Recognition of a DNA ligase by an antibody Fv

The target is a DNA ligase from Daejeonella sp., possibly a single domain of it. Its site combines helical surfaces with neighbouring loops and mixes nonpolar side chains with charged and polar ones.

Target sequence: MEGKTFLFTGTLTLFTRDEAEEIVEKNGGRNISGVSKNLNYLVVGEKAGSKLKKAKEIGTITIINEEEFMKLVN

Starting Fv: VH: QVQLVQSGAEVVKPGASVKVSCKASGYAFEYFRLHWVRQAPGQGLEWIGSIFPLSGKTNYAQKFQGRATLTVDTSISTAYMELSRLRSDDTAVYYCTRPGLTPGSPFKVWGKGTTVTVSS VL: DIVMTQTPLSLSVTPGQPASISCKSSQSLLENDAELFFSWYLQKPGQSPQSLIYKVSNRASGVPDRFSGSGSGTDFTLKISRVEAEDVGVYYCGQSSPESATFGSGTKVEIK

Computed backbone of the complex, before any changes:
Amino acid sequence: MEGKTFLFTGTLTLFTRDEAEEIVEKNGGRNISGVSKNLNYLVVGEKAGSKLKKAKEIGTITIINEEEFMKLVN
Amino acid sequence: QVQLVQSGAEVVKPGASVKVSCKASGYAFEYFRLHWVRQAPGQGLEWIGSIFPLSGKTNYAQKFQGRATLTVDTSISTAYMELSRLRSDDTAVYYCTRPGLTPGSPFKVWGKGTTVTVSS
Amino acid sequence: DIVMTQTPLSLSVTPGQPASISCKSSQSLLENDAELFFSWYLQKPGQSPQSLIYKVSNRASGVPDRFSGSGSGTDFTLKISRVEAEDVGVYYCGQSSPESATFGSGTKVEIK
């Protein structure tokens, strides 16, 4: 995760939002507040909406689910 | 493979405390919240509480608030559940468990349980 | 804390017959997407509990299609279309968030 930017969207089921963000910071990543070309990873929980659509439109953002997120740290 | 290995059976007197251990292997221990559930003989499942090992942050069922203490030692991938001021109705099998990775993550990985008997 | 109430407390079922188990929550699970955390578990005699259904209606891996879950809000149902001998045990509904959980009182299923 070193030097990578993350944003969580939708309802997380493995973690609270704070826990997920803590995992990112512990692993050298950075949490950011919006979907932009500065975003490396969008982590999508249940019932994700407009942020997922915007990330797909930008095309440079890696879109992963909670399980895939945990594989980055496992 | 993911495993949760619990400490052995305990027989304790009323009023005492007990501390049960749960050693994890096969996964990144600090990033998965660990839960404790007990089952008295012939009774249903009862959630005690949970701990997020990375932060040490805990949550407890109201019934156990003030009596149960959950801790971790991340250096040895081990969680502990301590229950104080024991009564005979605390006699139960105590399980540690964690959720799976599937969204909606039901409790998938269970320890074999630790029998705690509170005898007068 | 959310309270989960199961009915019936026990069932005796003739093999091959259907069974139905009800679970009612003390609070609506429509709030805060709490239905995403609603599950059913089976504890077979002498075993730890195993997950059966998650997110109200999704079967866990390896669970036969004779098991189905349904419901919304406060009322949830587990159905077994044709009970087999291997289905004997205690069924629990559960509601969990990432950090907490609660279980129903349990429904014991036996074969007649």

Binder residues carry the prefix H: or L: for the heavy or light chain, and target residues carry none. Numbering runs sequentially along each chain and follows no antibody scheme. All structures and outcomes here are computed rather than measured, and real binding may differ.

In the starting model, H:Tyr31, H:Phe52 and H:Leu54 gather around Ile23, H:Phe32 and H:Leu101 rest against Met70, and the backbone of H:Gly104 hydrogen-bonds to Thr13. Salt bridges join H:Arg33 to Glu19, L:Asp33 to Lys47 and L:Lys55 to Glu46. Each trial modifies the best design so far, called the working design, and is compared with it.

Introduced together in trial 1, H:p.Tyr31Asn, H:p.Leu101Met and H:p.Ser105Leu give an improved predicted affinity. H:Asn31 stays against Ile23 and exchanges the tyrosine's hydrogen bond to Asn27 for one to the backbone of Val73. H:Met101 lies along Met70 and Lys71, where leucine met Glu67 and Met70, while H:105 makes no lasting contact in either form. No edit can be credited alone, and all three are carried forward.

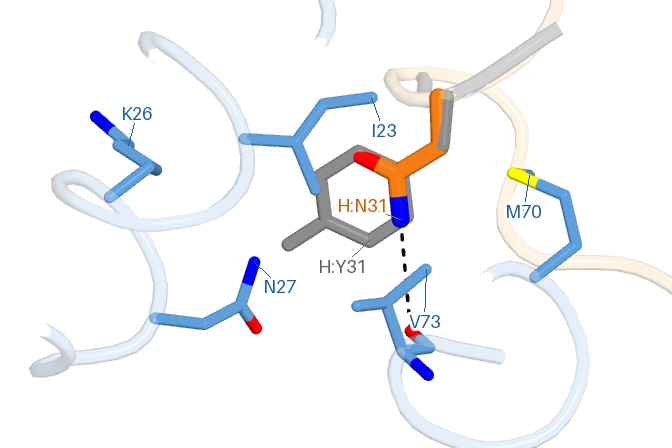
H:p.Tyr31Asn near Ile23, Asn27 and Val73, with the old side chain gray, the new one orange and target residues blue. Throughout, dashed lines are the polar contacts of just the one model drawn; only those that persist from model to model count as bonds in the text.

In trial 2, the likely effect of H:p.Arg33His, H:p.Phe52Lys and H:p.Pro103Tyr is that modelled binding gets much weaker. The variant cannot be placed reliably, so only the old contacts offer clues. Histidine probably cannot sustain the salt bridge to Glu19, and lysine may be a poor substitute for a ring against Ile23.

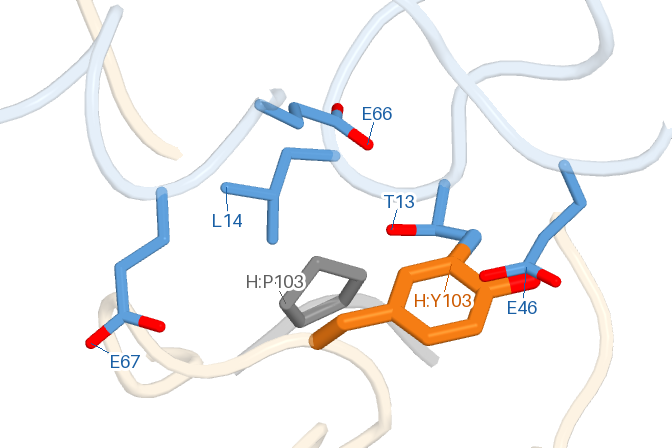
H:p.Pro103Tyr beside Thr13, Glu66 and Glu67.

Trial 3, combining H:p.Ala28Gln, H:p.Met101Leu and H:p.Gly104Arg, is predicted to weaken binding. H:Gln28 still touches Asn74, H:Leu101 trades Lys71 for Leu14, and H:Arg104 hydrogen-bonds to Thr13 and forms a salt bridge with Glu66. However, H:Asn31 loses its bond to Val73 and H:Pro103 leaves Glu67. The new ion pair may not repay these rearrangements, and the working design stands.

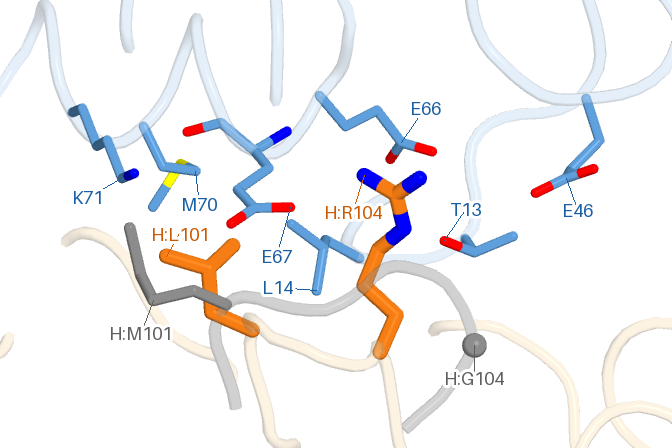
H:p.Met101Leu and H:p.Gly104Arg among Thr13, Leu14, Glu66 and Met70.

In trial 4, H:p.Phe32Val and L:p.Glu35Leu improve the computed affinity. Valine keeps the phenylalanine's contact with Met70, and neither residue at L:35 steadily touches the target, so the contacts do not explain the gain. Removing a negative charge from a loop that passes near Glu46 might help. Both edits enter the working design.

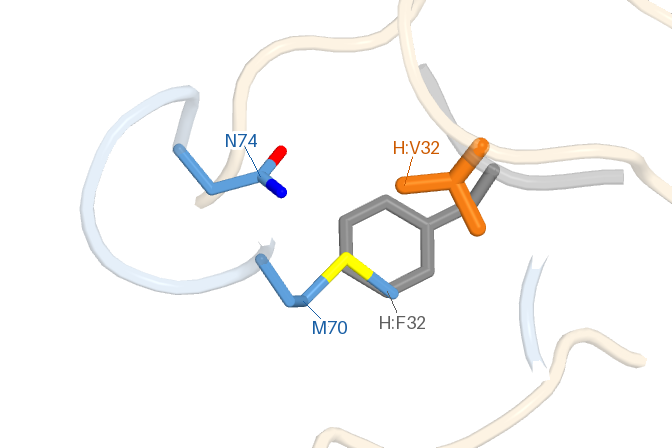
H:p.Phe32Val with Met70 and Asn74.

The expected effect of H:p.Val32Phe, H:p.Thr102Val, H:p.Phe107Met and L:p.Leu36Tyr, in trial 5, is stronger binding. The restored H:Phe32 now reaches Phe15, Val73 and Asn74 as well as Met70. H:Val102 only grazes the target, H:Met107 stays clear of it, and L:Tyr36 gives up the leucine's contacts with Thr11, Thr13 and Glu46. Elsewhere, H:Phe52 gains Phe15 and H:Pro99 gains Leu14, while L:Asp33 releases Thr11. Fuller nonpolar packing by the heavy chain plausibly outweighs the light chain's losses. All four edits are kept.

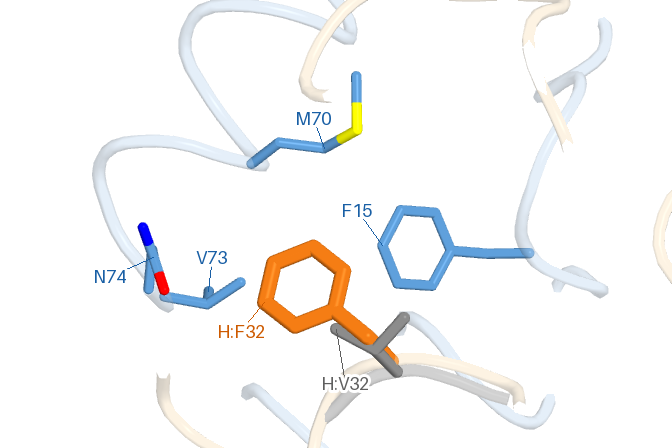
H:p.Val32Phe among Phe15, Met70, Val73 and Asn74.

Trial 6, with H:p.Asn31Tyr, H:p.Val102Thr, H:p.Pro103Arg and L:p.Asn32Ser, is predicted to weaken binding greatly. H:Arg103 pairs with Glu46 but abandons the proline's packing against Thr13, Glu66, Glu67 and Met70. H:Tyr31 bonds to Asn27 in place of the Val73 backbone, H:Ala28 loses Asn74 and H:Phe32 loses Phe15. A salt bridge seems a poor exchange for so much close fit, and the edits are dropped.

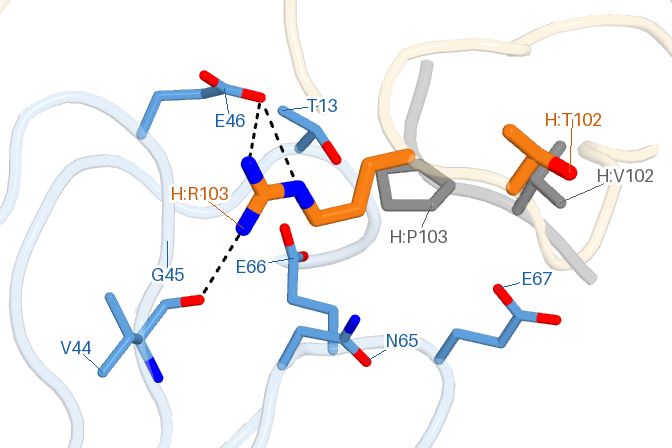
H:p.Pro103Arg and H:p.Val102Thr near Thr13, Glu46, Glu66 and Glu67.

Introduced in trial 7, H:p.Ser55Thr, H:p.Gly100Ser, H:p.Val102Leu and L:p.Phe37Glu leave the predicted affinity severely compromised. L:Phe37 lay against Thr13 and Glu46; glutamate keeps the first contact but brings its negative charge close to Glu46, making repulsion a reasonable suspect. H:Thr55 settles against Glu22 and the other two edited residues remain marginal, but H:Ala28 loses its hydrogen bond to Asn74. None of the edits is retained.

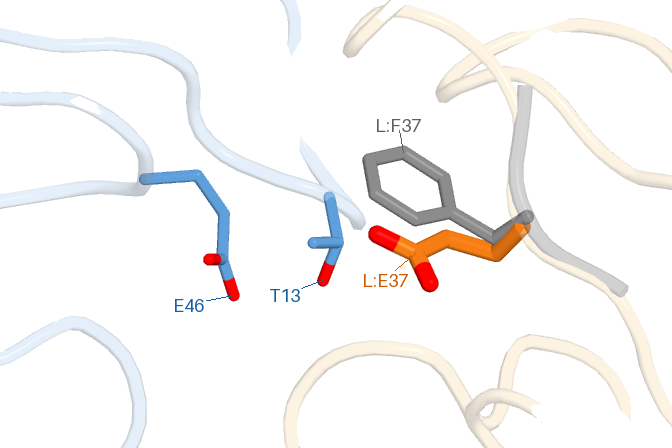
L:p.Phe37Glu beside Thr13 and Glu46.

In trial 8, the computed effect of H:p.Tyr27Thr, H:p.Phe32Tyr and H:p.Phe52Lys is much weaker binding. No dependable arrangement of the complex emerges. In the working design, which stays unchanged, H:Tyr27 only brushes Asn74, whereas both phenylalanines contact Phe15. Adding a hydroxyl and a charge to that nonpolar cluster is the more probable cause.

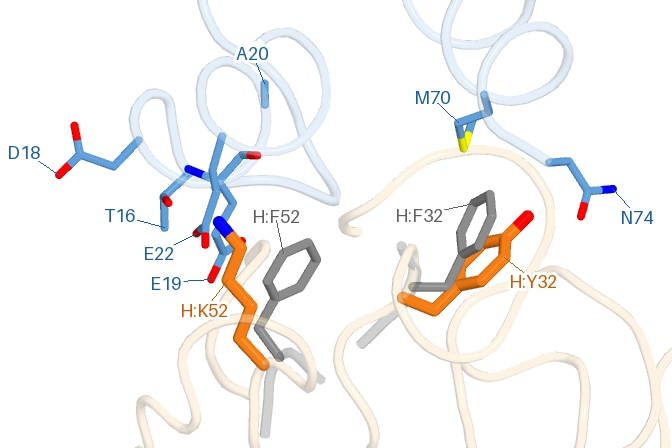
H:p.Phe32Tyr and H:p.Phe52Lys, overlaid on the working design's pose, with Glu19, Glu22, Met70 and Asn74.

Trial 9 makes H:p.Tyr27Asn, H:p.Phe52Tyr, H:p.Pro103Arg and L:p.Pro98Ala, which are predicted to weaken binding sharply. The variant's position on the target is uncertain. Both prolines had touched Thr13, and L:Pro98 and H:Phe52 had touched Phe15. Because proline restricts the backbone, these replacements may cost loop shape as well as contact surface. The set is discarded.

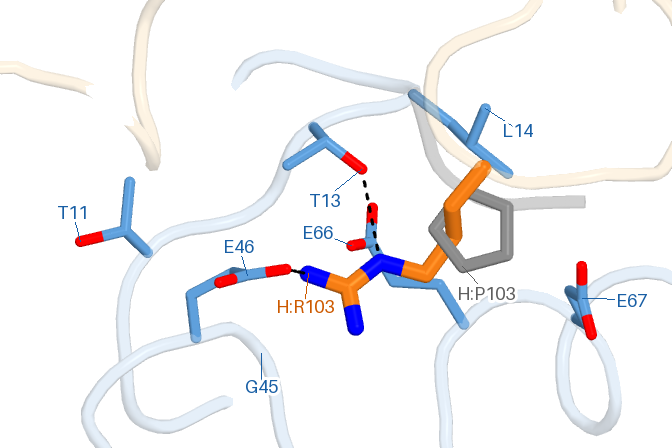
H:p.Pro103Arg with Thr13, Glu46, Glu66 and Glu67.

Together, H:p.Phe32Tyr and H:p.Gly104Glu give a far lower modelled affinity in trial 10. H:Tyr32 keeps Met70 and hydrogen-bonds to Asn74 but no longer lies against Phe15 or Val73. H:Glu104 lacks the glycine's backbone bond to Thr13 and approaches the like charge of Glu46. Either edit could account for the decline, and neither is kept.

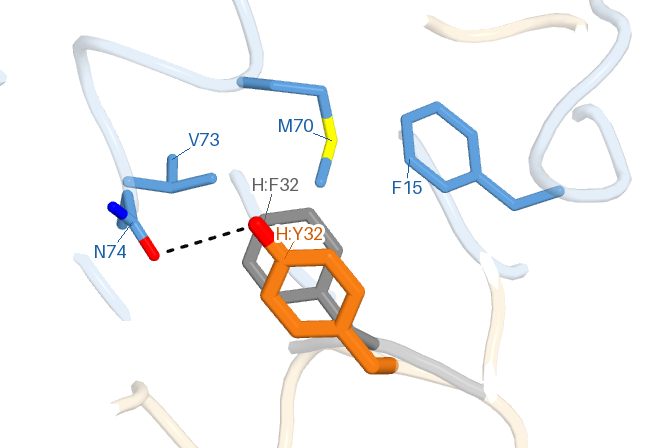
H:p.Phe32Tyr among Phe15, Met70, Val73 and Asn74.

With H:p.Asn31Tyr, H:p.Val102Thr and H:p.Leu105Ser in trial 11, binding is expected to get much weaker. All three restore starting residues. H:Tyr31 touches Ile23, Lys26 and Val73 and bonds to Asn27, yet its neighbour H:Phe32 loses Phe15, Val73 and Asn74. As may also happen in trial 6, the bulky tyrosine could keep that ring from seating, although the reversions at the peripheral H:102 and H:105 may contribute. The working design is unchanged.

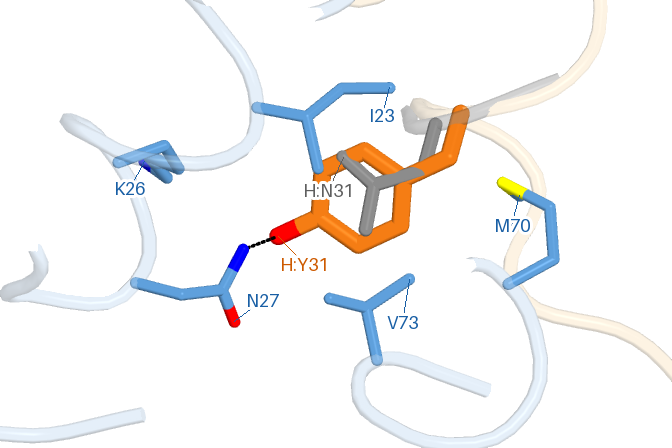
H:p.Asn31Tyr near Ile23, Lys26, Asn27 and Val73.

In trial 12, H:p.Leu54Trp, H:p.Val102Lys and H:p.Pro103His are predicted to weaken binding greatly. The complex is too uncertain for new contacts to be read. Tryptophan may be too large for the leucine's place against Glu22, Ile23 and Lys26, and histidine may not reproduce the proline's compact fit. The edits are set aside.

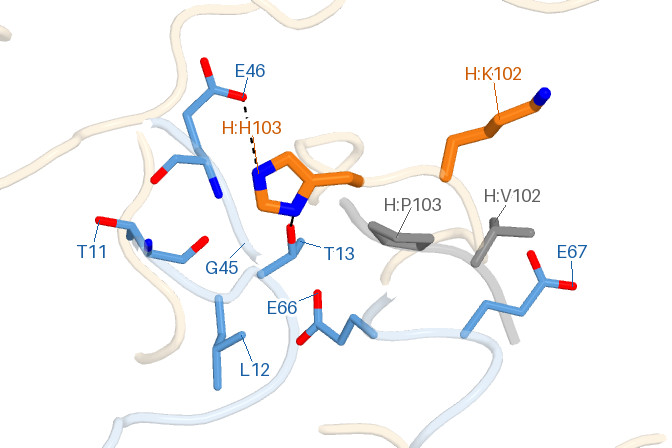
H:p.Pro103His and H:p.Val102Lys near Thr13, Glu46, Glu66 and Glu67.

Introduced in trial 13, H:p.Arg33Tyr and H:p.Leu54Val give a much poorer predicted affinity. H:Tyr33 touches Phe15 and Glu19 but offers the carboxylate a neutral hydrogen bond in place of a salt bridge. The shorter H:Val54 reaches only Glu22, losing Ile23 and Lys26. A new salt bridge from H:Glu30 to Lys26 apparently fails to compensate, and the pair is not adopted.

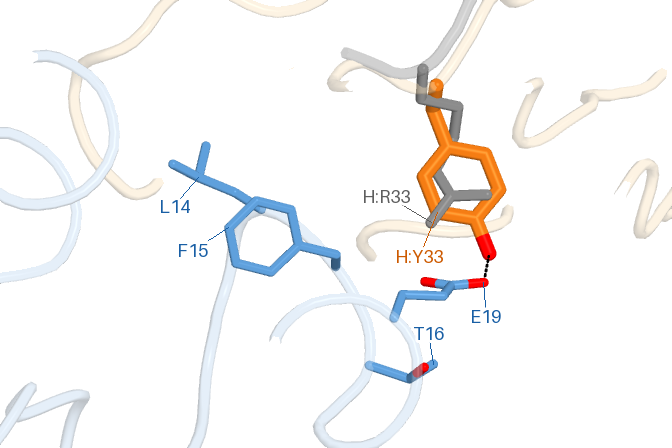
H:p.Arg33Tyr beside Phe15 and Glu19.

The modelled effect of H:p.Ala28Lys, H:p.Gly100Leu and L:p.Glu99Tyr, in trial 14, is that binding gets far weaker. L:Tyr99 removes a negative charge near Glu19 and touches Thr16, which looks favorable. However, H:Lys28 loses the backbone hydrogen bond to Asn74, and H:Phe52 parts from Phe15. H:Leu100 adds no firm contact and might distort a loop suited to glycine. These edits are also left behind.

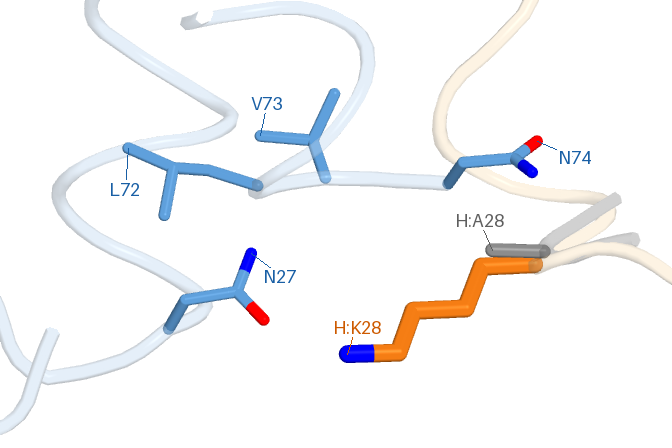
H:p.Ala28Lys with Asn27, Val73 and Asn74.

Trial 15, pairing H:p.Phe32Ile with H:p.Phe52Leu, is predicted to weaken binding severely. H:Ile32 retains only Met70 and H:Leu52 only Glu19, so neither reaches Phe15. Hydrophobicity alone seems unable to replace the reach of the rings. Since valine at H:32 was tolerated in trial 4, the loss may owe more to H:52, or to the closer packing established in trial 5. Both phenylalanines stay.

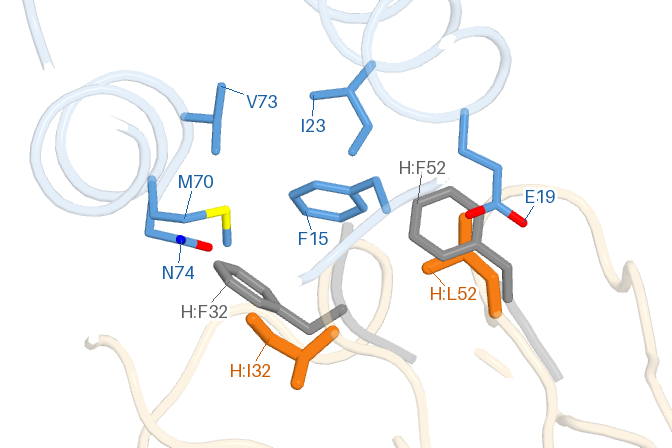
H:p.Phe32Ile and H:p.Phe52Leu among Phe15, Glu19, Ile23 and Met70.

In trial 16, H:p.Phe32Val, H:p.Arg33Val, H:p.Gly100Met and L:p.Ser97Asn leave the computed affinity heavily compromised. No trustworthy binding geometry results. H:Gly100 and L:Ser97 had only skimmed the target, so the loss of the ring at H:32 and the salt bridge to Glu19 is the readier explanation, though it is not isolated. The edits are not kept.

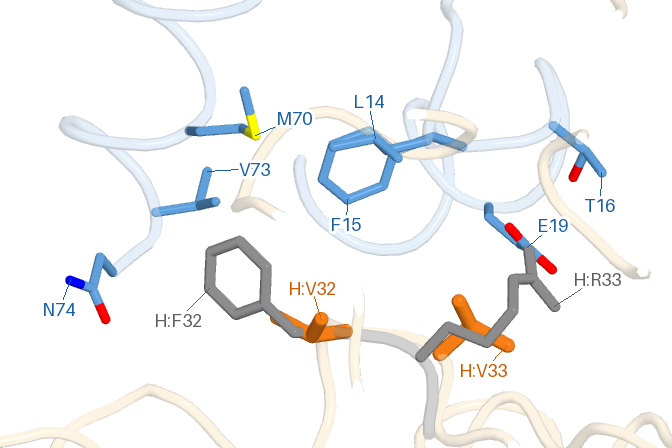
H:p.Phe32Val and H:p.Arg33Val, overlaid on the working design's pose, with Phe15, Glu19, Met70 and Val73.

The best design overall is that of trial 5, which is predicted to bind far better than the start. It carries H:p.Tyr31Asn, H:p.Leu101Met, H:p.Thr102Val, H:p.Ser105Leu, H:p.Phe107Met, L:p.Glu35Leu and L:p.Leu36Tyr, with H:32 back at its original phenylalanine.

Final Fv: VH: QVQLVQSGAEVVKPGASVKVSCKASGYAFENFRLHWVRQAPGQGLEWIGSIFPLSGKTNYAQKFQGRATLTVDTSISTAYMELSRLRSDDTAVYYCTRPGMVPGLPMKVWGKGTTVTVSS VL: DIVMTQTPLSLSVTPGQPASISCKSSQSLLENDALYFFSWYLQKPGQSPQSLIYKVSNRASGVPDRFSGSGSGTDFTLKISRVEAEDVGVYYCGQSSPESATFGSGTKVEIK

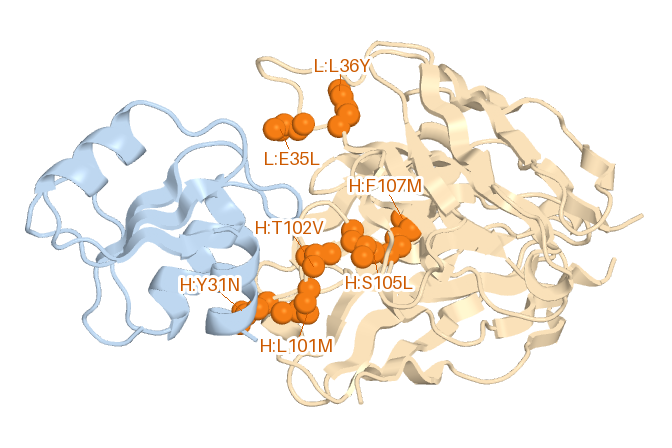
The whole final complex, with the target pale blue, the binder pale orange and side chains that differ from the start as orange spheres.

The predictions favor a binder that covers Phe15, Ile23, Met70 and Val73 with well-fitted nonpolar side chains: phenylalanine at H:32 and H:52, leucine at H:54, methionine at H:101 and proline at H:103. L:Phe37 and L:Pro98 extend this packing over Thr13. Around it, they favor a small polar asparagine at H:31 for the Val73 backbone, and alanine at H:28 and glycine at H:104, whose backbones bond to Asn74 and Thr13. Positive charges at H:33 and L:55 answer Glu19 and Glu46.

The predictions disfavor designs that bring acidic residues near Glu46, make the paired phenylalanines smaller or more polar, or replace H:Arg33, H:Gly100 or H:Pro103. Every trial changes several residues, so these preferences remain inferences from combinations. Across them, a new salt bridge repeatedly fails to rescue predicted binding when existing packing or backbone hydrogen bonds are lost.